Biochemist: The target is a DUF2141 domain-containing protein from Sphingobacteriales bacterium UPWRP_1.

Target sequence: MTTFFAGLLLLNLLTLPTATPETKPLTITVQQLTNTTATIYIAVYNKAEGFGQNTAIYRGAQVTPNGKNSATAVIPDLAYGTYAVALFQDVNGNGKLDTGFFGIPKEPYGFSNNFKPVFSGPTFEKCRFNYSEQNALVVISLIQ

Starting minibinder: DIVDKIIKGFKKAKMQPPPRYEEYVEKGIDEEKAKKVAKLMNYYWQNGFDEEKLRKQLEEILQ

Predicted structure:
């Protein structure tokens, strides 16, 4: 009797439209742009391992400012939880993040929590935020 | 081999998008195939890296 009941529940779950729980999309607004045309590359990480590396990017996006001093990316279908955002503006158009001393980017960059890597490099823990229905907007000021 | 080089480049990059298709053409990949490679690499950059699936799909494109 119990196995029959459990089997029916599993079939019903498979046949329902998986109403992906509609999460409020994550909105990432980048502000304080001095370059109003160059593409901004945005990487969303969901764990500390590999933070800053391509292989650990959970979701990536790119936006153009289109002549404005701010730009906004919308990341749909993201489960609520803990994330960190790292971004840079590709001002020379080569699609690459150039770095200077101690791995600090030479191009304009930013992190969630507006972390500034003055004395230490960025880490997931320093940049993390909780994404929820009540907290679905991240505002990052670009560091020149 | 070219598949290994493409994957190694992706793994070494720090939050950089993969190359544009023109860069693959410069490496000797046929232009139509290079566009497919670029689209595939961008998909994995945007949606999460999966080395095993990526390798199979690159091999299908480039054979």
């Amino acid at each position: 009797m119990t196995t029959f009941f459990a089997g029916l529940l599993l079939l019903n779950l498979l046949t329902l439209p998986t109403a992906t729980p509609e999460t409020k999309p994550l909105t990432i607004t980048v502000q304080q742009l001095t370059n109003t045309t160059a593409t901004i590359y945005i990487a969303v990480y969901n764990k500390a391992e590999g933070f800053g590396q391509n292989t650990a990017i959970y979701r990536g996006a790119q936006v153009t400012p289109n002549g404005k001093n701010s730009a906004t990316a919308v990341i749909p279908d993201l489960a609520y939880g803990t994330y960190a955002v790292a971004l840079f503006q590709d001002v020379n158009g080569n699609g690459k993040l150039d770095t200077g001393f101690f791995g600090i980017p030479k191009e304009p960059y930013g992190f969630s929590n507006n972390f500034k890597p003055v004395f230490s490099g960025p880490t997931f823990e320093k940049c993390r935020f909780n994404y929820s229905e009540q907290n679905a907007l991240v505002v990052i000021s670009l560091i020149q | 081999d070219i598949v290994d080089k493409i994957i190694k480049g992706f793994k070494k990059a720090k939050m950089q998008p993969p190359p544009r298709y023109e860069e693959y053409v410069e490496k000797g990949i046929d232009e139509e195939k290079a566009k497919k490679v670029a689209k595939l690499m961008n998909y994995y950059w945007q949606n999460g890296f999966d080395e095993e699936k990526l390798r199979k799909q690159l091999e299908e494109i480039l054979q």

Structural biologist: All the structures and outcomes here are model predictions, untested by experiment.

Biochemist: What do Met15→Gln and Pro17→Gly do in the first trial?

Structural biologist: The calculation disfavors them. In the starting binder's loop, Met15 rests against target Ala43, Ala86, Leu87 and Phe88, and Pro17 against target Tyr41, Phe88 and Gly95. The variant has no reliable placement, perhaps because it sacrifices both nonpolar contact and loop rigidity.

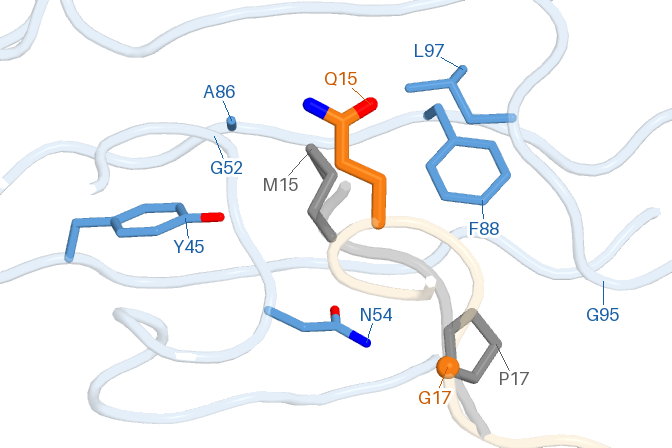
Met15→Gln and Pro17→Gly, overlaid on the earlier pose near target Ala86, Phe88 and Gly95, with old side chains gray, new ones orange and target residues blue. Dashes in these pictures mark polar contacts in a single prediction; the text goes by what most predictions agree on, which may be fewer bonds.

Biochemist: And Phe10→Tyr with Met15→Phe?

Structural biologist: That pair is predicted to bind far better and becomes the incumbent, our best design so far. Phe15 keeps methionine's backbone hydrogen bonds to target Gly52 and Asn54, and trades contact with Ala43 for packing against Gly52 and Leu97. Tyr10, in the first helix, still touches target Asn54 and Thr55 but loses a backbone hydrogen bond. This trial alone cannot divide the credit.

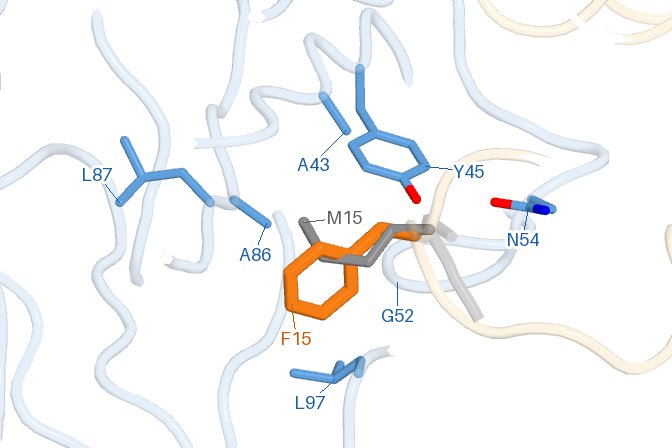
Met15→Phe beside target Gly52, Ala86, Leu87 and Leu97.

Biochemist: What about Lys14→Glu and Phe15→Tyr?

Structural biologist: They are predicted to bind worse. Tyr15 keeps phenylalanine's contacts and adds target Tyr45, while Glu14 settles against target Gly52, which lysine only grazes. The contacts don't explain the loss, though burying a hydroxyl or reversing a charge could be costly.

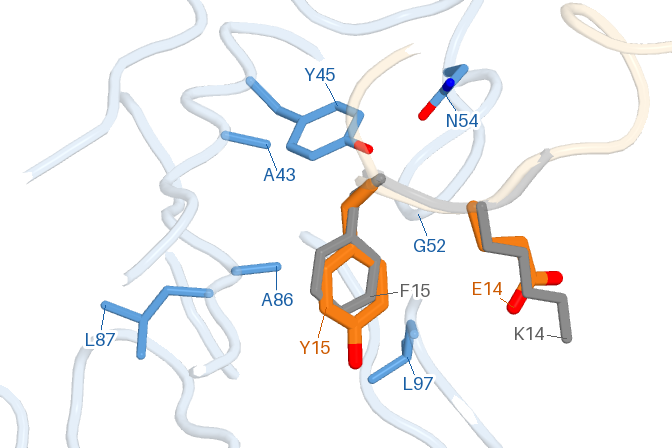
Lys14→Glu and Phe15→Tyr near target Tyr45, Gly52 and Leu97.

Biochemist: Suppose Phe15→Met is the only replacement.

Structural biologist: The calculation strongly disfavors it. Methionine gives up packing against target Gly52 and Leu97, and binder Arg20 loses its salt bridge to target Asp90. With Tyr10 unchanged, this isolates the value of Phe15, whose broad ring probably fills the site better.

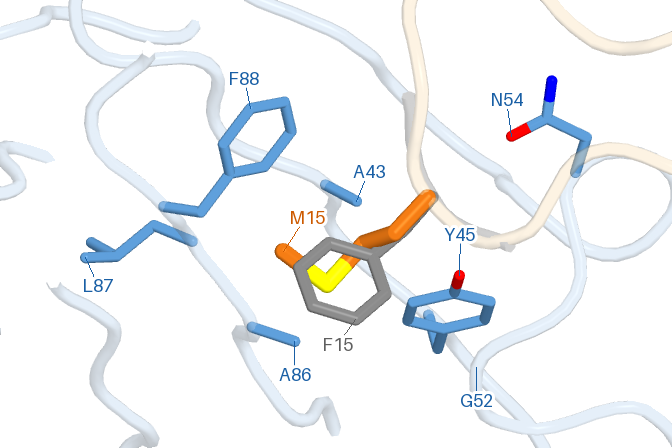
Phe15→Met beside target Ala86, Leu87 and Phe88.

Biochemist: How do Phe15→Asp and Arg20→Ile fare?

Structural biologist: Predicted binding is far worse, with no dependable pose. Aspartate brings charge to a largely nonpolar site, and isoleucine cannot reproduce arginine's bonds to target Asp90 and the Gly93 backbone. Either could be responsible.

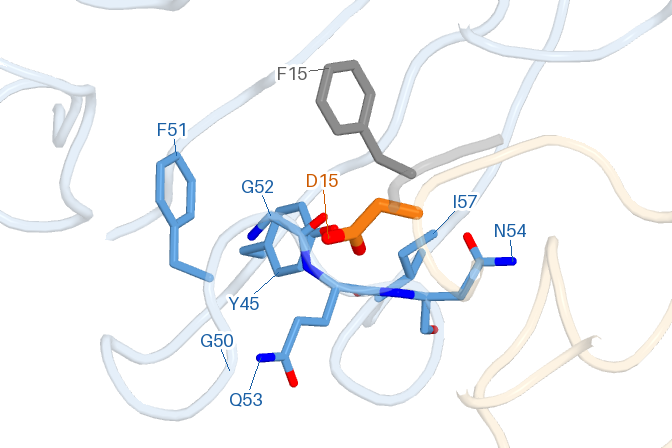
Phe15→Asp, overlaid on the earlier pose near target Tyr45, Gly52 and Asn54.

Biochemist: And Gln16→Tyr?

Structural biologist: It is strongly disfavored by the calculation. Gln16 lies against target Phe88 and Lys96 and hydrogen-bonds to Asn54 and the Leu97 backbone. With tyrosine the binder finds no convincing position, suggesting that a rigid ring is hard to accommodate here.

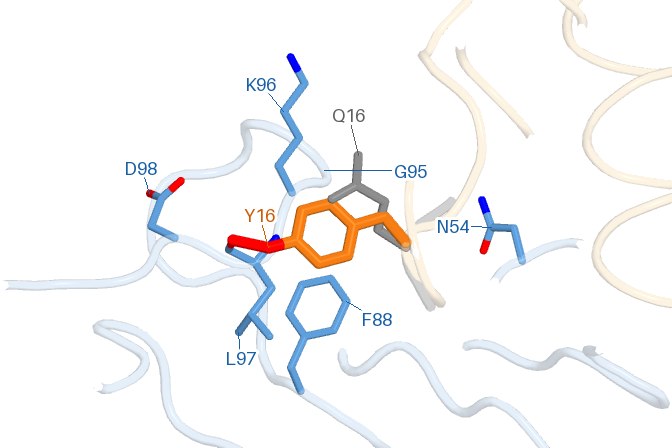
Gln16→Tyr near target Phe88, Lys96 and Leu97.

Biochemist: What happens with Pro17→Leu and Gln46→Ser?

Structural biologist: The variant is predicted to bind worse. Leu17 keeps target Tyr41 but exchanges Phe88 and Gly95 for Asp90, and neighboring Phe15 loses its hold on target Asn54 and Leu87. Ser46, in the third helix, gains a hydrogen bond to target Gln62. I suspect the loop suffers without proline, but the effects aren't separated.

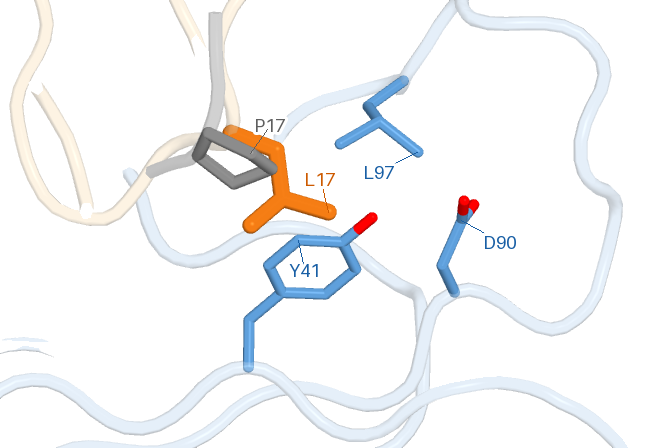
Pro17→Leu near target Tyr41 and Asp90, with the old binder overlaid on the new pose.

Biochemist: What about Ala13→Gly with Gln46→Arg?

Structural biologist: The calculation favors them, making this the incumbent. Gly13 loses alanine's packing against target Asn54 but keeps the backbone bond. Arg46 retains its backbone bond to target Gly60 and gains a hydrogen bond to Gln62. Binder Phe15 now reaches target Tyr45, although binder Arg20 loses its salt bridge. Either replacement might drive the gain.

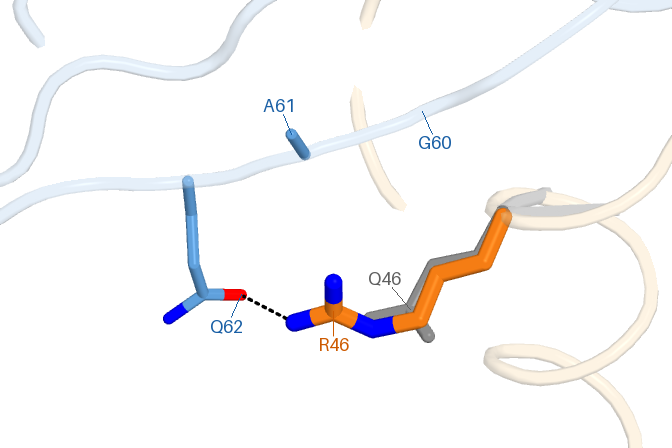
Gln46→Arg beside target Gly60, Ala61 and Gln62.

Biochemist: How does Gln16→Trp do?

Structural biologist: It is predicted to bind far worse. Tryptophan lies against target Phe88, Lys96 and Leu97 but lacks glutamine's hydrogen bond to Leu97. Binder Phe15 also loses target Phe111, and binder Trp45 its backbone bond to target Gly60, so the bulk may displace other parts of the interface.

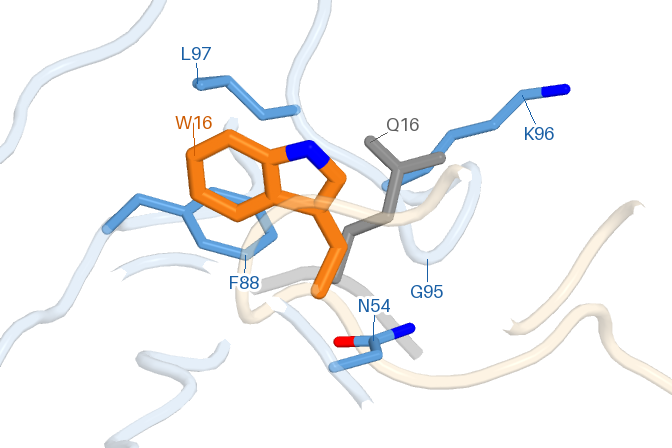
Gln16→Trp beside target Phe88, Lys96 and Leu97.

Biochemist: And Arg20→Gln with Arg46→His?

Structural biologist: The calculation disfavors the pair. Gln20 loses the hydrogen bond to target Gly93, and His46 keeps target Gly60 but loses Gln62. Both are shorter than arginine, which may leave those partners out of reach.

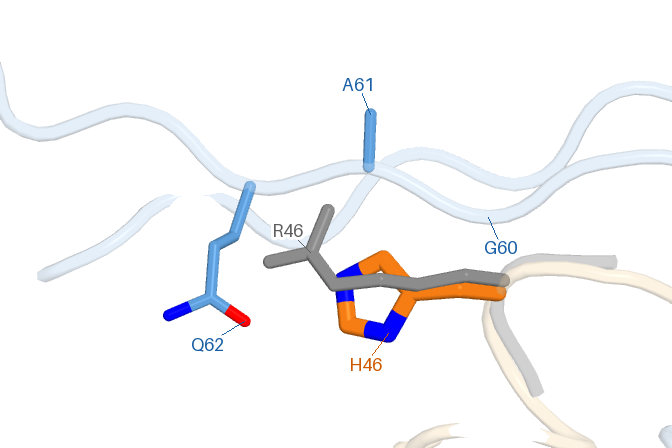
Arg46→His beside target Gly60 and Gln62.

Biochemist: What comes of Tyr10→Phe and Gly13→Ala?

Structural biologist: They are predicted to bind worse. Ala13 keeps its bond to target Asn54, while Phe10 gains target Thr55 but loses its backbone bond to Asn54. Binder Phe15 loses that bond too, along with target Tyr45 and Phe111. Tyr10, Gly13 or both may help seat the loop.

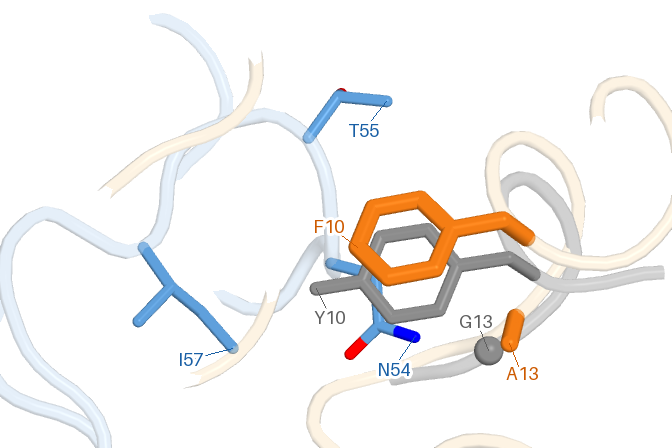
Tyr10→Phe and Gly13→Ala near target Asn54 and Thr55.

Biochemist: And Asn47→Asp, in the third helix?

Structural biologist: The calculation strongly disfavors it. Both residues merely brush target Tyr58 and Arg59, so the new charge finds no salt bridge. Binder Trp45 gains target Ile57 but loses its backbone bond to Gly60. These shifts hardly explain so large a penalty.

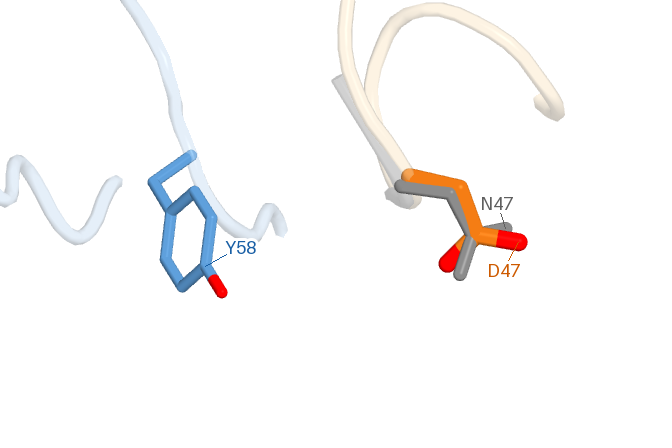
Asn47→Asp near target Tyr58.

Biochemist: What does Phe15→Met do in this incumbent?

Structural biologist: It is predicted to bind worse, though less dramatically than before. The backbone bonds survive, but packing against target Tyr45, Gly52 and Phe111 disappears. Again the ring appears to cover more of the site.

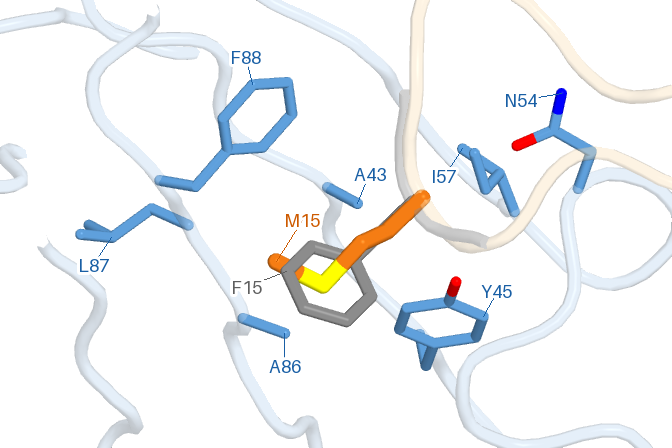
Phe15→Met near target Tyr45, Ala86 and Phe88.

Biochemist: How about Gln16→Ser?

Structural biologist: Serine is favored by the calculation and joins the incumbent. It keeps only the backbone bond to target Asn54, giving up Phe88, Lys96 and Leu97. Lost contacts don't explain a gain, but given the tyrosine and tryptophan results, a small side chain may relieve crowding.

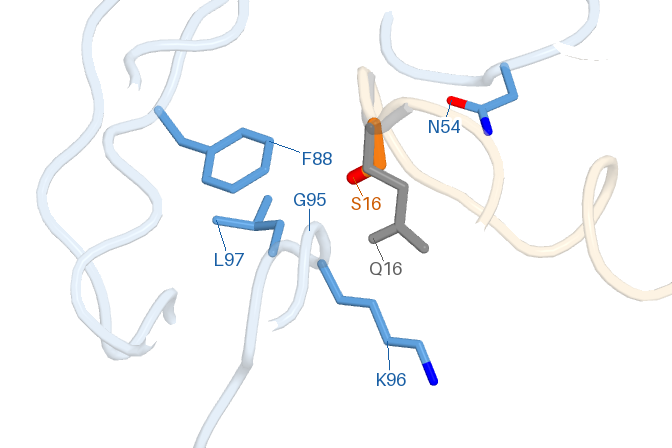
Gln16→Ser near target Asn54, Phe88 and Lys96.

Biochemist: And Lys14→Asp with Ser16→Gln?

Structural biologist: Predicted binding is far worse. Glutamine recovers its old contacts, yet binder Phe15 loses target Phe111. Asp14, like lysine, only skims the target around Gly52. Undoing the serine probably accounts for some of the loss, and the acid may add to it.

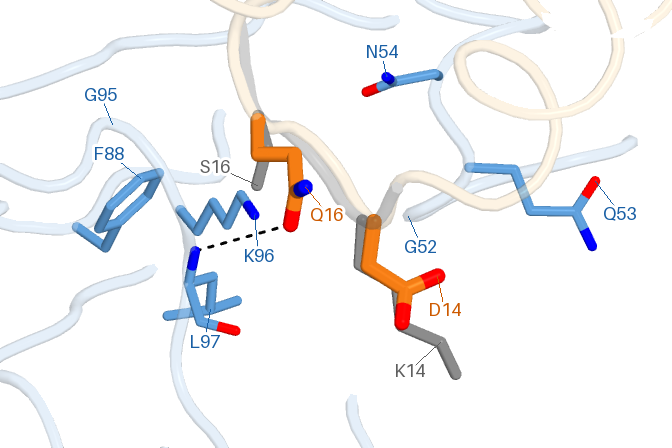
Lys14→Asp and Ser16→Gln near target Gly52, Phe88 and Lys96.

Biochemist: What about Tyr10→Gln and Arg20→Gln?

Structural biologist: The calculation strongly disfavors them. Gln10 preserves tyrosine's contacts with target Asn54, whereas Gln20 again loses target Gly93. New backbone bonds elsewhere don't compensate. The missing ring could matter within the binder itself, but neither replacement is isolated.

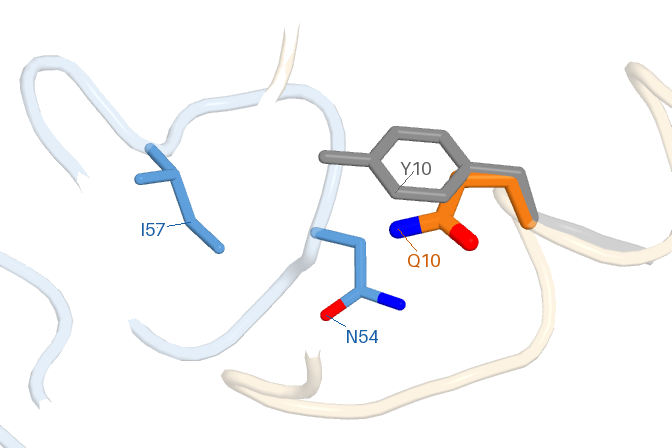
Tyr10→Gln near target Asn54 and Ile57.

Biochemist: And Phe15→Gln alone?

Structural biologist: It is predicted to bind far worse, with no trustworthy pose. A polar amide presumably cannot replace a ring nestled among target Tyr45, Ala86, Leu87, Phe88, Leu97 and Phe111.

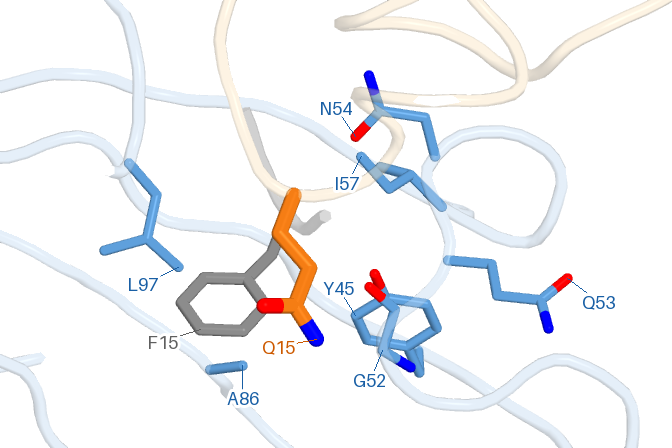
Phe15→Gln, overlaid on the earlier pose near target Tyr45, Ala86 and Leu97.

Biochemist: What does Lys14→Arg do?

Structural biologist: Predicted binding is about the same, so the incumbent stays. Where lysine makes only glancing contact, arginine hydrogen-bonds to the backbone of target Gly103. An exposed bond may gain little over bonding to water.

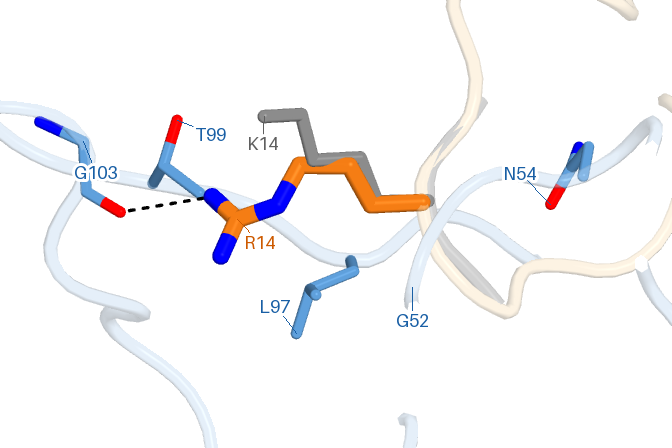
Lys14→Arg near target Leu97 and Gly103.

Biochemist: And Pro17→Ala with Phe49→Val?

Structural biologist: They are strongly disfavored by the calculation, and the pose becomes uncertain. Alanine removes the proline ring that meets target Tyr41, Phe88 and Gly95, while valine shrinks the loop residue resting on target Thr55. Either loss could loosen the interface.

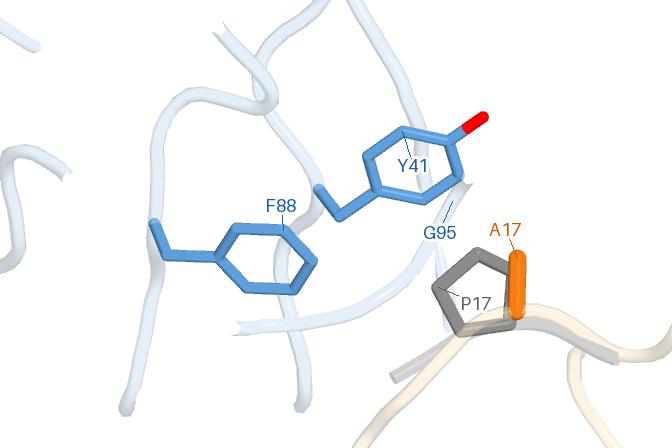
Pro17→Ala near target Tyr41, Phe88 and Gly95.

Biochemist: Which design comes out best overall?

Structural biologist: The one carrying Phe10→Tyr, Ala13→Gly, Met15→Phe, Gln16→Ser and Gln46→Arg. It is predicted to bind far better than the start, with a confidently modelled interface.

Final sequence: DIVDKIIKGYKKGKFSPPPRYEEYVEKGIDEEKAKKVAKLMNYYWRNGFDEEKLRKQLEEILQ

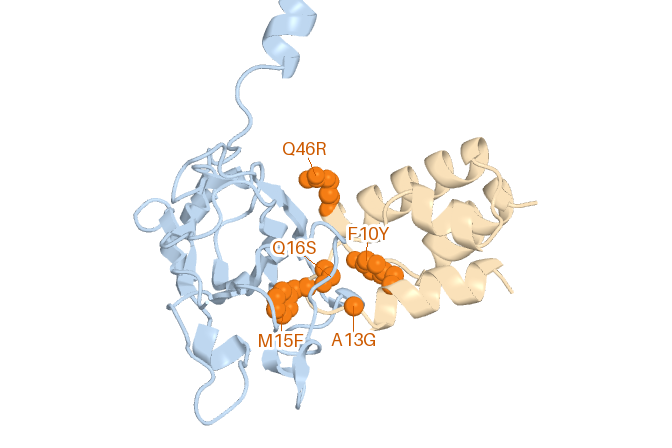
The final complex, with the target pale blue, the binder pale orange and side chains that differ from the start as orange spheres.

Biochemist: So what does this target want from a binder?

Structural biologist: The predictions favor a loop that sets Phe15 into the largely nonpolar site around target Ala86, Leu87 and Phe88, followed by a small residue like Ser16. Backbone bonds from binder positions 10, 13, 15 and 16 converge on target Asn54. They also favor keeping Tyr10, Gly13, Pro17 against target Tyr41 and Phe88, and the long reach of Arg20 and Arg46, though these were only changed in pairs. Binder Trp45 covers target Tyr41, Gly60 and Ala61, binder Lys11 and Phe49 meet target Thr55, and binder Glu23 pairs with target Lys96, but their separate contributions are untested.

The calculation argues against methionine or polar residues at binder position 15, aromatic bulk at 16 and aspartate at 47. Less certainly, it discourages losing Pro17 or placing an acid at 14, where lysine and arginine serve about equally well.